# Editing a minibinder against a bacterial NAD-dependent epimerase/dehydratase family protein

Target sequence: MSVRLAAIWGPLGRPDSPFVALPRLVHGAARGTVPDRPAYAEDGIDLCHVEDCARGIALVQTAERLAHRTYNVGGGRVVRDAEVADAIRAARPDAALPLLAGRTPGAPDADAHLDLGRITADTGYRPVHDIRPRIAAYLDWLDGHPR

Starting binder, 94 residues: SEEEEEEYMEEQLEWVFEYLMPYLKKLKEEEEEEEEEEEEEEEEEEEEEEEELEEIYKLLKKAKPLPKVRPYQGIRFSEKLRKALRKFLKKFLN

In silico complex, binder last:
């Protein structure tokens, strides 16, 4: 059986991602630097916090009964990079967060976020970690673990 | 190109493993209590758990990605991997 994952994020991930802006924005704010690659305010992706991701996988793999062969684990919505920046500013008001207007040219396809109907129905999984408190925790973690 | 797509998929899989395995270890640590009766017995239990985690990690690394090349990655769980995960996780989630 198979599992499809939304974009995973959290303190143990790479400081830079080729696919999402969140790590470079968070790490830049923690370092007091501006990321080399720009972020676009309207770019978005289904972000799934690593704790939700791990819990979702555990629920699927330990379920007594699964009606399907493929399950999605995700955050349930698209998070825009402007929202990420707002969350960072809420925790670090002085952070330099240069965002370009609009979307990256040639923006991604129509599949915005993963549908969670199957995993919720069969396991009760739902995402529980909101971007704002988890970004604050990520920044606090980086203060104790510089990278 | 196709080699770039293969590198992309491998990167996504490495990201999953880098996030997943430390979190599973953290869940295990939250259930730990101090034990007595010495290092030898405790050492054997730790070695057994480490071997189980290593087996799970090896099986996760062998798991094939789904053919879809989108920002969202998929992982096929073999029956062997699923069985190992169920055995390990049920020890700590009950």
């Amino acid at each position: 059986m198979s599992v499809r994952l939304a974009a995973i994020w959290g303190p143990l991930g790479r400081p830079d991602s080729p696919f999402v802006a969140l790590p470079r924005l968070v790490h830049g704010a923690a370092r007091g630097t501006v990321p080399d690659r720009p972020a676009y305010a309207e770019d978005g992706i289904d972000l799934c916090h690593v704790e939700d991701c791990a819990r979702g996988i555990a629920l699927v793999q330990t379920a007594e009964r699964l009606a399907h062969r493929t399950y999605n684990v995700g955050g349930g919505r698209v998070v825009r990079d402007a929202e990420v920046a707002d969350a960072i500013r809420a925790a670090r008001p002085d952070a330099a967060l240069p965002l370009l207007a609009g979307r990256t040219p040639g923006a991604p396809d129509a599949d915005a976020h993963l549908d969670l109907g199957r995993i919720t129905a069969d396991t009760g999984y739902r995402p529980v970690h909101d971007i704002r408190p988890r970004i604050a925790a990520y920044l606090d973690w980086l203060d104790g673990h510089p990278r | 190109s196709e080699e770039e797509e293969e590198e992309y998929m491998e990167e996504q899989l490495e990201w999953v493993f880098e996030y997943l395995m430390p979190y599973l270890k953290k869940l295990k640590e939250e259930e730990e209590e101090e034990e007595e009766e010495e290092e030898e017995e405790e050492e054997e239990e730790e070695e057994e758990e480490e071997e189980e985690l290593e087996e799970i990690y090896k099986l996760l690394k062998k798991a094939k990605p789904l053919p879809k090349v989108r920002p969202y990655q998929g992982i096929r769980f073999s029956e062997k991997l699923r069985k190992a995960l169920r055995k390990f996780l049920k020890k700590f989630l009950n």

All structures and outcomes here come from computation, and none has been measured by experiment.

## Lys68Glu + Phe77Lys

Binder Lys68 grazes target Arg4, while Phe77 pairs backbones with target Met1 and rests against Val3 and Gln61. Which is predicted to bind more strongly, Lys68Glu + Phe77Lys or its parent, the starting design?

The parent. The variant cannot be placed reliably, perhaps because lysine covers the nonpolar Val3 less well than an aromatic ring does.

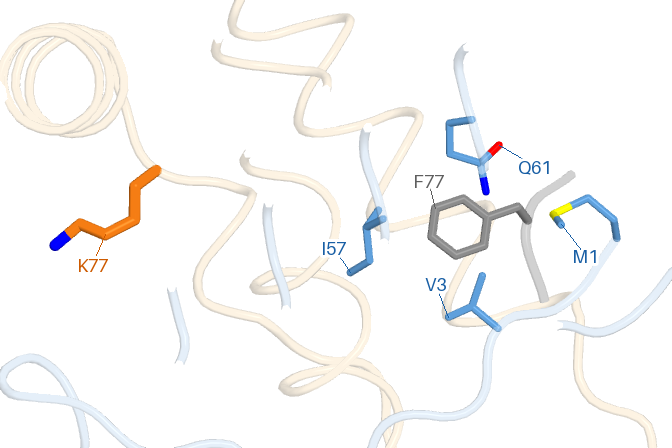
Phe77Lys overlaid on the parent's pose near target Met1, Val3 and Gln61, with the old side chain gray, the new one orange and target residues blue. The close-ups each come from a single predicted structure, whose polar contacts are dashed; the description keeps to bonds found in a majority of the models.

## Lys68Gln + Tyr72Leu + Phe77Lys

Binder Tyr72 nestles among target Arg4, Ala6, Ile45, Asp46 and Leu114, hydrogen-bonding to the Asp46 and Ala112 backbones. Would Tyr72Leu, together with Lys68Gln + Phe77Lys at the positions just described, tighten or loosen the grip?

Loosen it, the prediction says, and no dependable pose emerges. Leucine has no hydroxyl for hydrogen bonding, though losing Phe77 could matter as much.

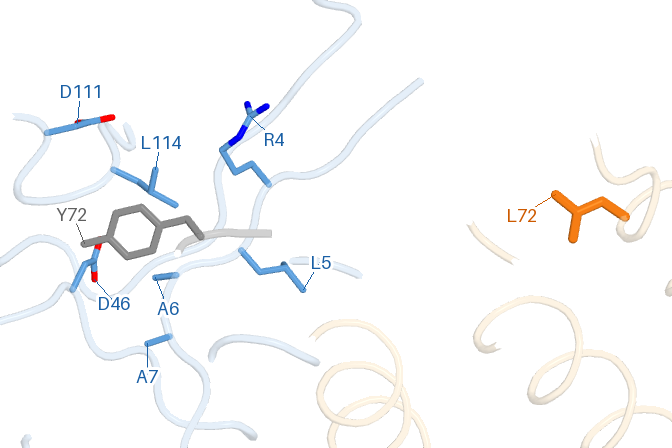
Tyr72Leu overlaid on the parent's pose near target Arg4, Ala6, Asp46 and Leu114.

## Phe77Lys + Arg82Glu

Binder Phe77 covers target Val3, and Arg82 touches target Met1 and hydrogen-bonds to Gln61. What does Phe77Lys + Arg82Glu do to binding?

It is predicted to impair binding, leaving the pose uncertain. Glutamate cannot donate hydrogen bonds as arginine does. Phe77Lys is common to every loss so far, which makes it a suspect, but it never appears alone.

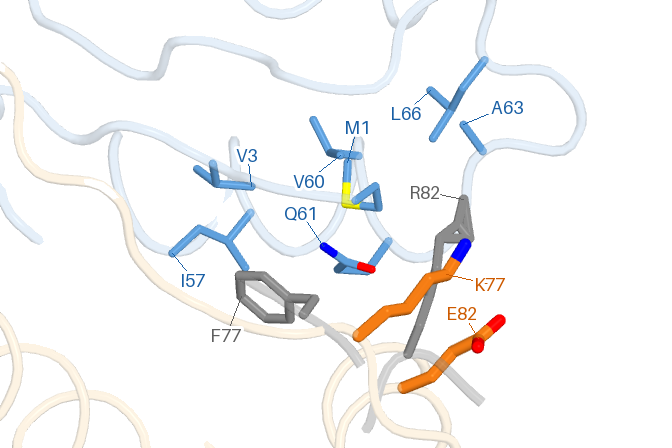
Phe77Lys + Arg82Glu overlaid on the parent's pose near target Met1, Val3 and Gln61.

## Tyr19Asn + Lys90Asn

Binder Tyr19 lies against target Leu12 and Val50, while Lys90 touches target Thr62 and forms a salt bridge with Glu64. What happens to affinity with Tyr19Asn + Lys90Asn?

Predicted affinity stays about the same, and the parent is kept. Asn19 retains Val50, and Asn90 only skims Thr62. The Leu12 contact and the salt bridge therefore seem dispensable here.

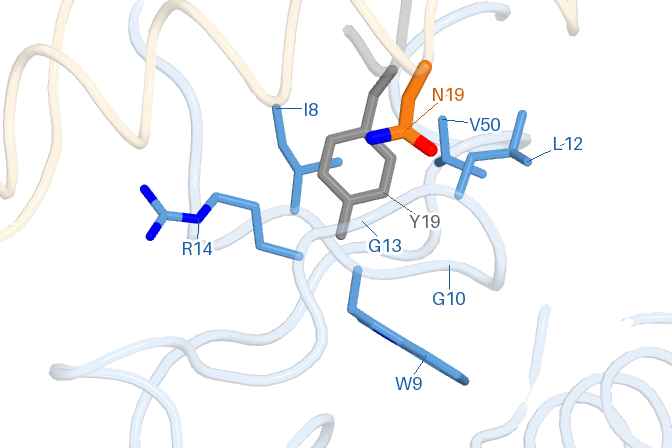
Tyr19Asn near target Ile8, Leu12 and Val50.

## Gln73Glu + Ile75Thr

Binder Gln73 and Ile75 sit in a strand that pairs with the backbone of target Leu5 and Val3, respectively. Is Gln73Glu + Ile75Thr expected to increase affinity?

No, a decrease is expected, with no trustworthy pose. Both new residues can still make backbone hydrogen bonds, so the trouble may be extra charge and polarity beside nonpolar target side chains.

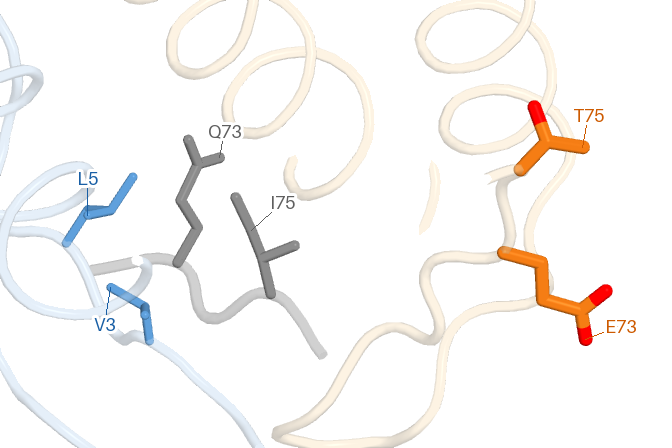
Gln73Glu + Ile75Thr overlaid on the parent's pose near target Val3 and Leu5.

## Val16Tyr + Gln73Glu + Arg82Gln

Binder Val16 fits against target Leu5 and Ile8, Gln73 pairs with Leu5, and Arg82 bonds to Gln61. How does Val16Tyr + Gln73Glu + Arg82Gln rank against the parent?

The parent is predicted to bind more strongly, and the variant's position is unresolved. Tyrosine may crowd a site suited to valine, although either companion edit could be responsible.

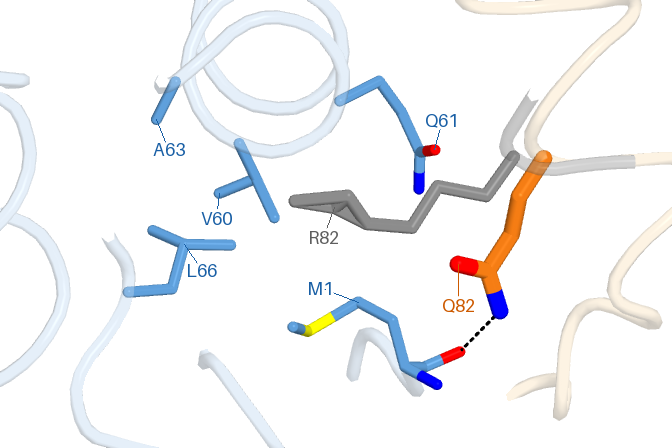
Arg82Gln near target Met1, Val60, Gln61 and Ala63.

## Leu66Ile + Tyr72Asp

Binder Leu66 touches target Ser2, and Tyr72 occupies the site around target Ala6, Ile45 and Leu114. Would Leu66Ile + Tyr72Asp make the hold tighter or looser?

Looser, by prediction, with no settled pose. A short, charged aspartate probably suits that largely nonpolar site poorly, though the milder Leu66Ile may contribute.

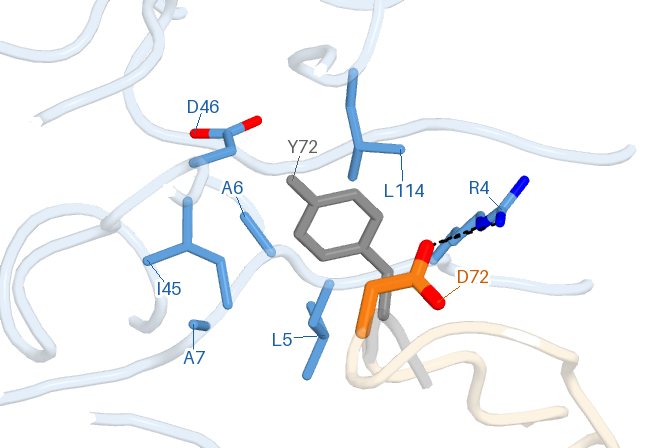
Tyr72Asp near target Ala6, Ile45, Asp46 and Leu114.

## Gln12Ile + Tyr72Leu

Binder Gln12 has no lasting target contact, whereas Tyr72 supplies both packing and hydrogen bonds. How does Gln12Ile + Tyr72Leu affect binding?

Modelled binding is impaired, and the pose is again unreliable. Every variant replacing Tyr72 has lost ground, suggesting that its ring, its hydroxyl or both matter, though none isolates it.

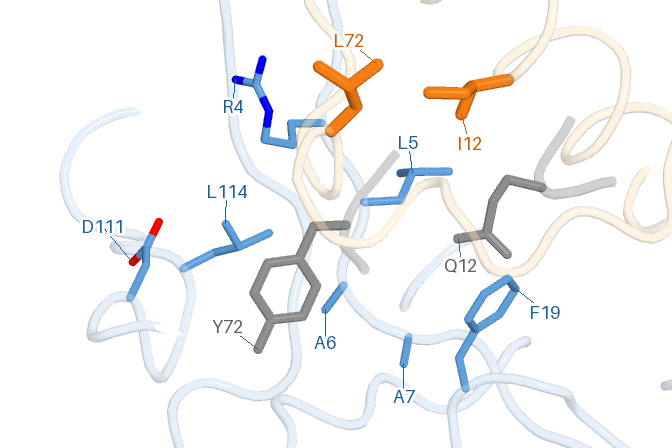
Gln12Ile + Tyr72Leu overlaid on the parent's pose near target Ala6, Phe19 and Leu114.

## Tyr8Glu + Leu20Phe

In the binder's first helix, Tyr8 leans on target Phe19 and Leu20 on target Ala54. What does Tyr8Glu + Leu20Phe do to affinity?

It raises predicted affinity, and this variant becomes the parent. Glu8 still touches Phe19, while Phe20 reaches Ile57 as well as Ala54. Wider coverage of the target's nonpolar helix face is a plausible reason, but the edits cannot be separated.

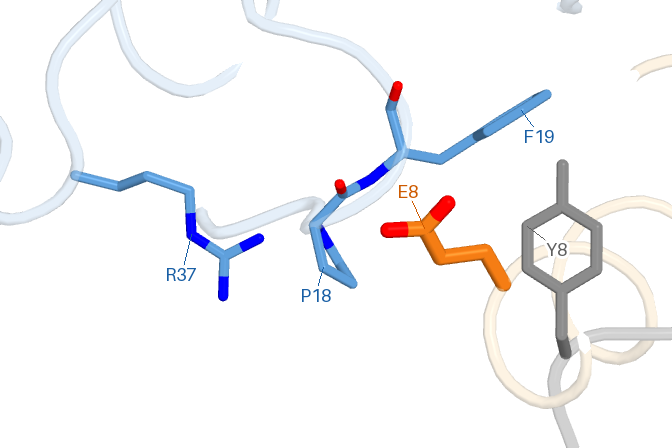
Tyr8Glu near target Pro18, Phe19 and Arg37, with the old binder overlaid on the new pose.

## Leu66Ile + Leu93Asp

Binder Leu66 meets target Ser2, and Leu93, near the chain's end, brushes target Ala58 and Thr62. Should Leu66Ile + Leu93Asp increase affinity?

No, a large decrease is expected, and the binder has no clear placement. Such modest contacts do not explain so large a loss. Either edit might disturb the binder's own fold.

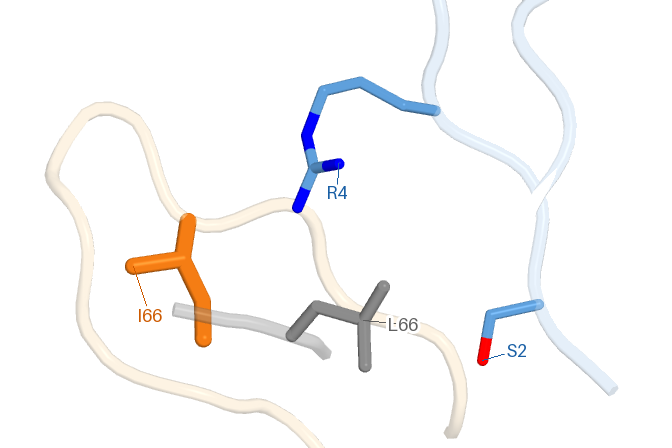
Leu66Ile overlaid on the parent's pose near target Ser2 and Arg4.

## Glu8Tyr + Leu89Lys + Leu93Trp

Binder Glu8 touches target Phe19, Leu89 rests on target Ala58 and Thr62, and Leu93 lightly contacts the same pair. Which binds more strongly, the parent or Glu8Tyr + Leu89Lys + Leu93Trp?

The variant appears stronger in the prediction and becomes the parent. The restored Tyr8 spreads across target Arg14, Ser17, Pro18 and Phe19, hydrogen-bonding to Ser17. Lys89 just reaches Thr62, and Trp93 makes no steady contact. Elsewhere, binder Glu5 gains target Phe19, while binder Lys26 loses a salt bridge to Glu51. Tyrosine's broad contact may help, though the earlier gain came with its removal.

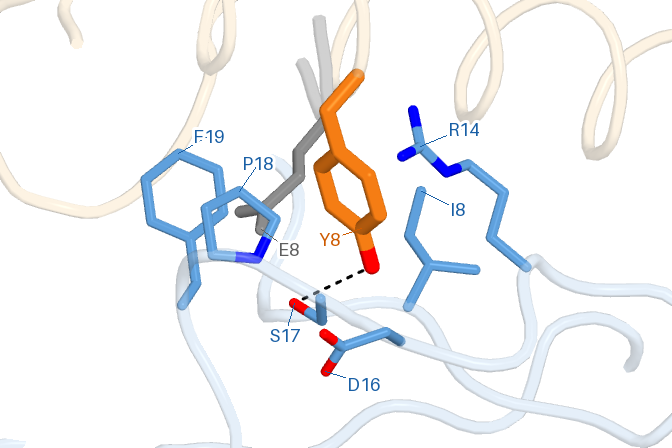
Glu8Tyr near target Arg14, Ser17, Pro18 and Phe19, with the old binder overlaid on the new pose.

## Met9Val + Tyr19Lys + Phe20Tyr

Binder Met9 touches target Phe19. Binder Tyr19 covers target Leu12, Val50 and Glu51, and Phe20 covers Ile57 and Ala58. Would Met9Val + Tyr19Lys + Phe20Tyr tighten or loosen the grip?

The computed grip loosens greatly, and no credible pose remains. Asparagine was tolerated at 19, so losing that ring alone seems an unlikely cause. Lysine's charge, a hydroxyl against nonpolar Ile57, or valine's shorter reach could each contribute.

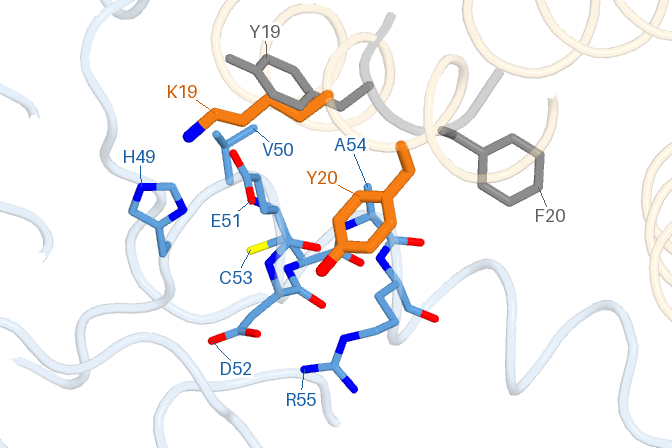
Tyr19Lys + Phe20Tyr overlaid on the parent's pose near target Val50, Glu51 and Ala54.

## Lys68Leu

In this parent, the binder's loop residue Lys68 makes no steady target contact. What does Lys68Leu do to binding?

It enhances predicted binding and is carried forward. Leu68 meets target Phe19, and binder Tyr19 gains a hydrogen bond to Glu51, while Phe77 loses touch with Gln61. This edit stands alone, so it earns the credit, probably by offering an aromatic ring a nonpolar partner. Glutamate and glutamine here appeared in losing variants, but both accompanied Phe77Lys.

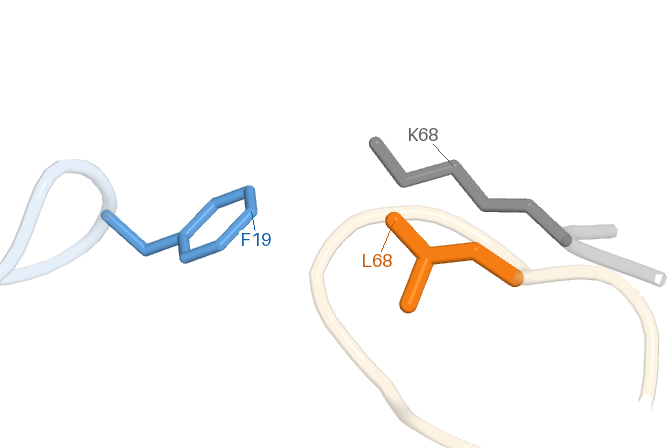
Lys68Leu beside target Phe19.

## Val16Arg

Binder Val16 now sits against target Ile8 and Cys53. What happens to affinity with Val16Arg?

Predicted affinity falls. Arg16 finds no stable partner, and binder Tyr8 loses target Arg14 and Ser17. This nonpolar spot seems to suit a compact side chain, which also fits the earlier loss involving tyrosine.

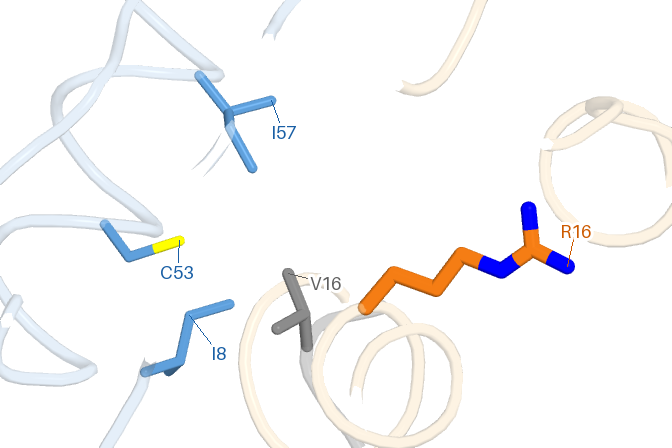
Val16Arg near target Ile8, Cys53 and Ile57.

## Phe20Val + Pro22Phe

Binder Phe20 spans target Ala54, Ile57 and Ala58, while Pro22 has no regular target contact. Is Phe20Val + Pro22Phe expected to increase affinity?

Yes, an increase is expected, and both edits are kept. Val20 holds Ala54 and Ile57, and Phe22 makes no steady contact, so these contacts do not explain the gain. Removing proline may steady the binder's helix. Position 20 apparently accepts nonpolar residues of different sizes.

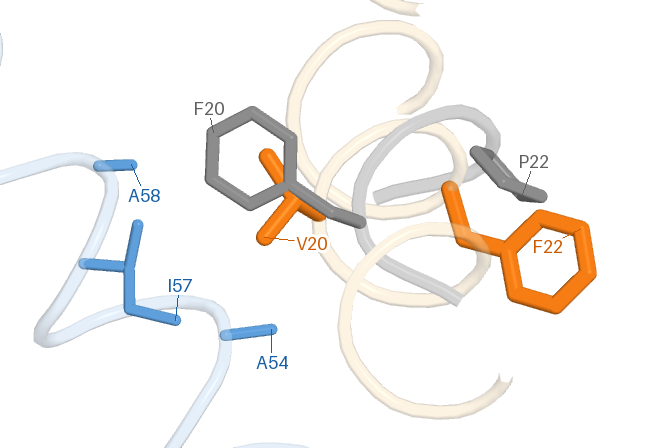
Phe20Val + Pro22Phe near target Ala54, Ile57 and Ala58.

## Arg70Pro + Leu85Met

Binder Arg70 skims target Phe19 from a loop, and Leu85 touches target Gln61 from a helix. How does Arg70Pro + Leu85Met rank against the parent?

The variant is predicted to bind more strongly and becomes the parent. Pro70 settles against Phe19, and Met85 extends across Ala58, Gln61 and Thr62. Binder Pro71 and Tyr72 gain target Ala7, while Leu68 takes over Arg4 from Tyr72. Proline may stiffen the loop and flexible methionine may fit the helix better, but neither is tested alone.

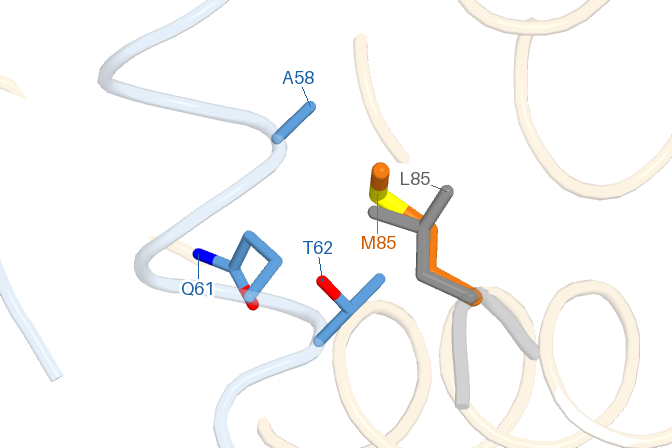
Leu85Met beside target Ala58, Gln61 and Thr62.

## Arg86Val

Binder Arg86 touches target Thr62 and hydrogen-bonds to the Thr62 and Ala63 backbones. Would Arg86Val tighten or loosen the grip?

Likely neither: predicted binding is about the same, and the parent stays. Val86 keeps the Thr62 contact without the hydrogen bonds, which may add little because water competes for them.

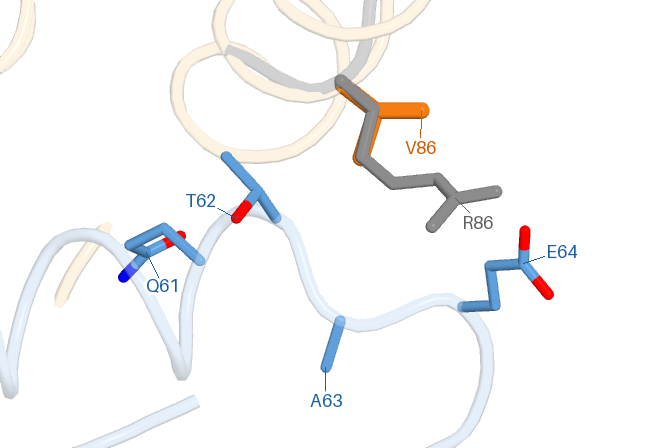
Arg86Val near target Thr62, Ala63 and Glu64.

## What does this target want from a binder?

The best design carries Leu20Val + Pro22Phe + Lys68Leu + Arg70Pro + Leu85Met + Leu89Lys + Leu93Trp, with Tyr8 back in place. It is predicted to bind far better than the start, with a confidently modelled interface.

Its sequence is: SEEEEEEYMEEQLEWVFEYVMFYLKKLKEEEEEEEEEEEEEEEEEEEEEEEELEEIYKLLKKAKPLPLVPPYQGIRFSEKLRKAMRKFKKKFWN

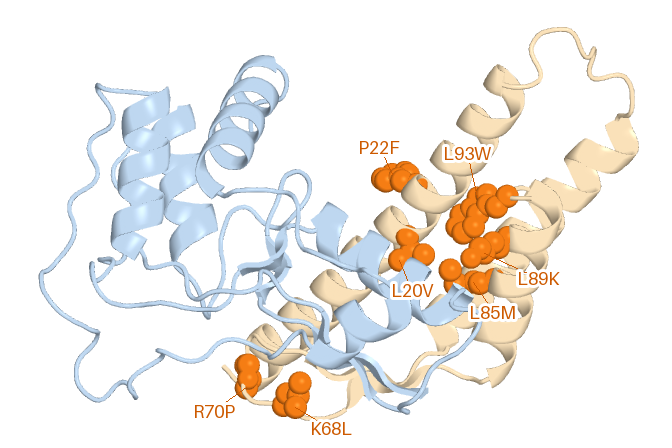
The whole final complex, with the target pale blue, the binder pale orange and side chains that differ from the start as orange spheres.

The predictions favor a binder strand, through Gln73, Ile75 and Phe77, paired with target Leu5, Val3 and Met1, with nonpolar side chains at 75 and 77. Just before it, they favor Tyr72 against target Ala6, Ile45 and Leu114, bonded to the Asp46 backbone. The preceding loop does well with leucine at 68 and proline at 70, near target Arg4 and Phe19.

On the binder's first helix, they favor a compact nonpolar residue at 16 facing target Ile8 and Cys53, and a nonpolar one at 20 facing Ala54 and Ile57. Binder Tyr8 covers the target loop around Phe19, and the unedited Trp15 lies along target residues 8 to 13. Across the target's helix end at Gln61 and Thr62, the favored design places Met85 and the hydrogen-bonding Arg82, while the polar bonds from binder positions 86 and 90 appear optional.

The predictions argue most directly against arginine at 16. With less certainty, because the edits came in groups, they disfavor replacing Tyr72 or Arg82, adding charge or polarity along the paired strand, and the combinations Leu66Ile + Leu93Asp and Met9Val + Tyr19Lys + Phe20Tyr.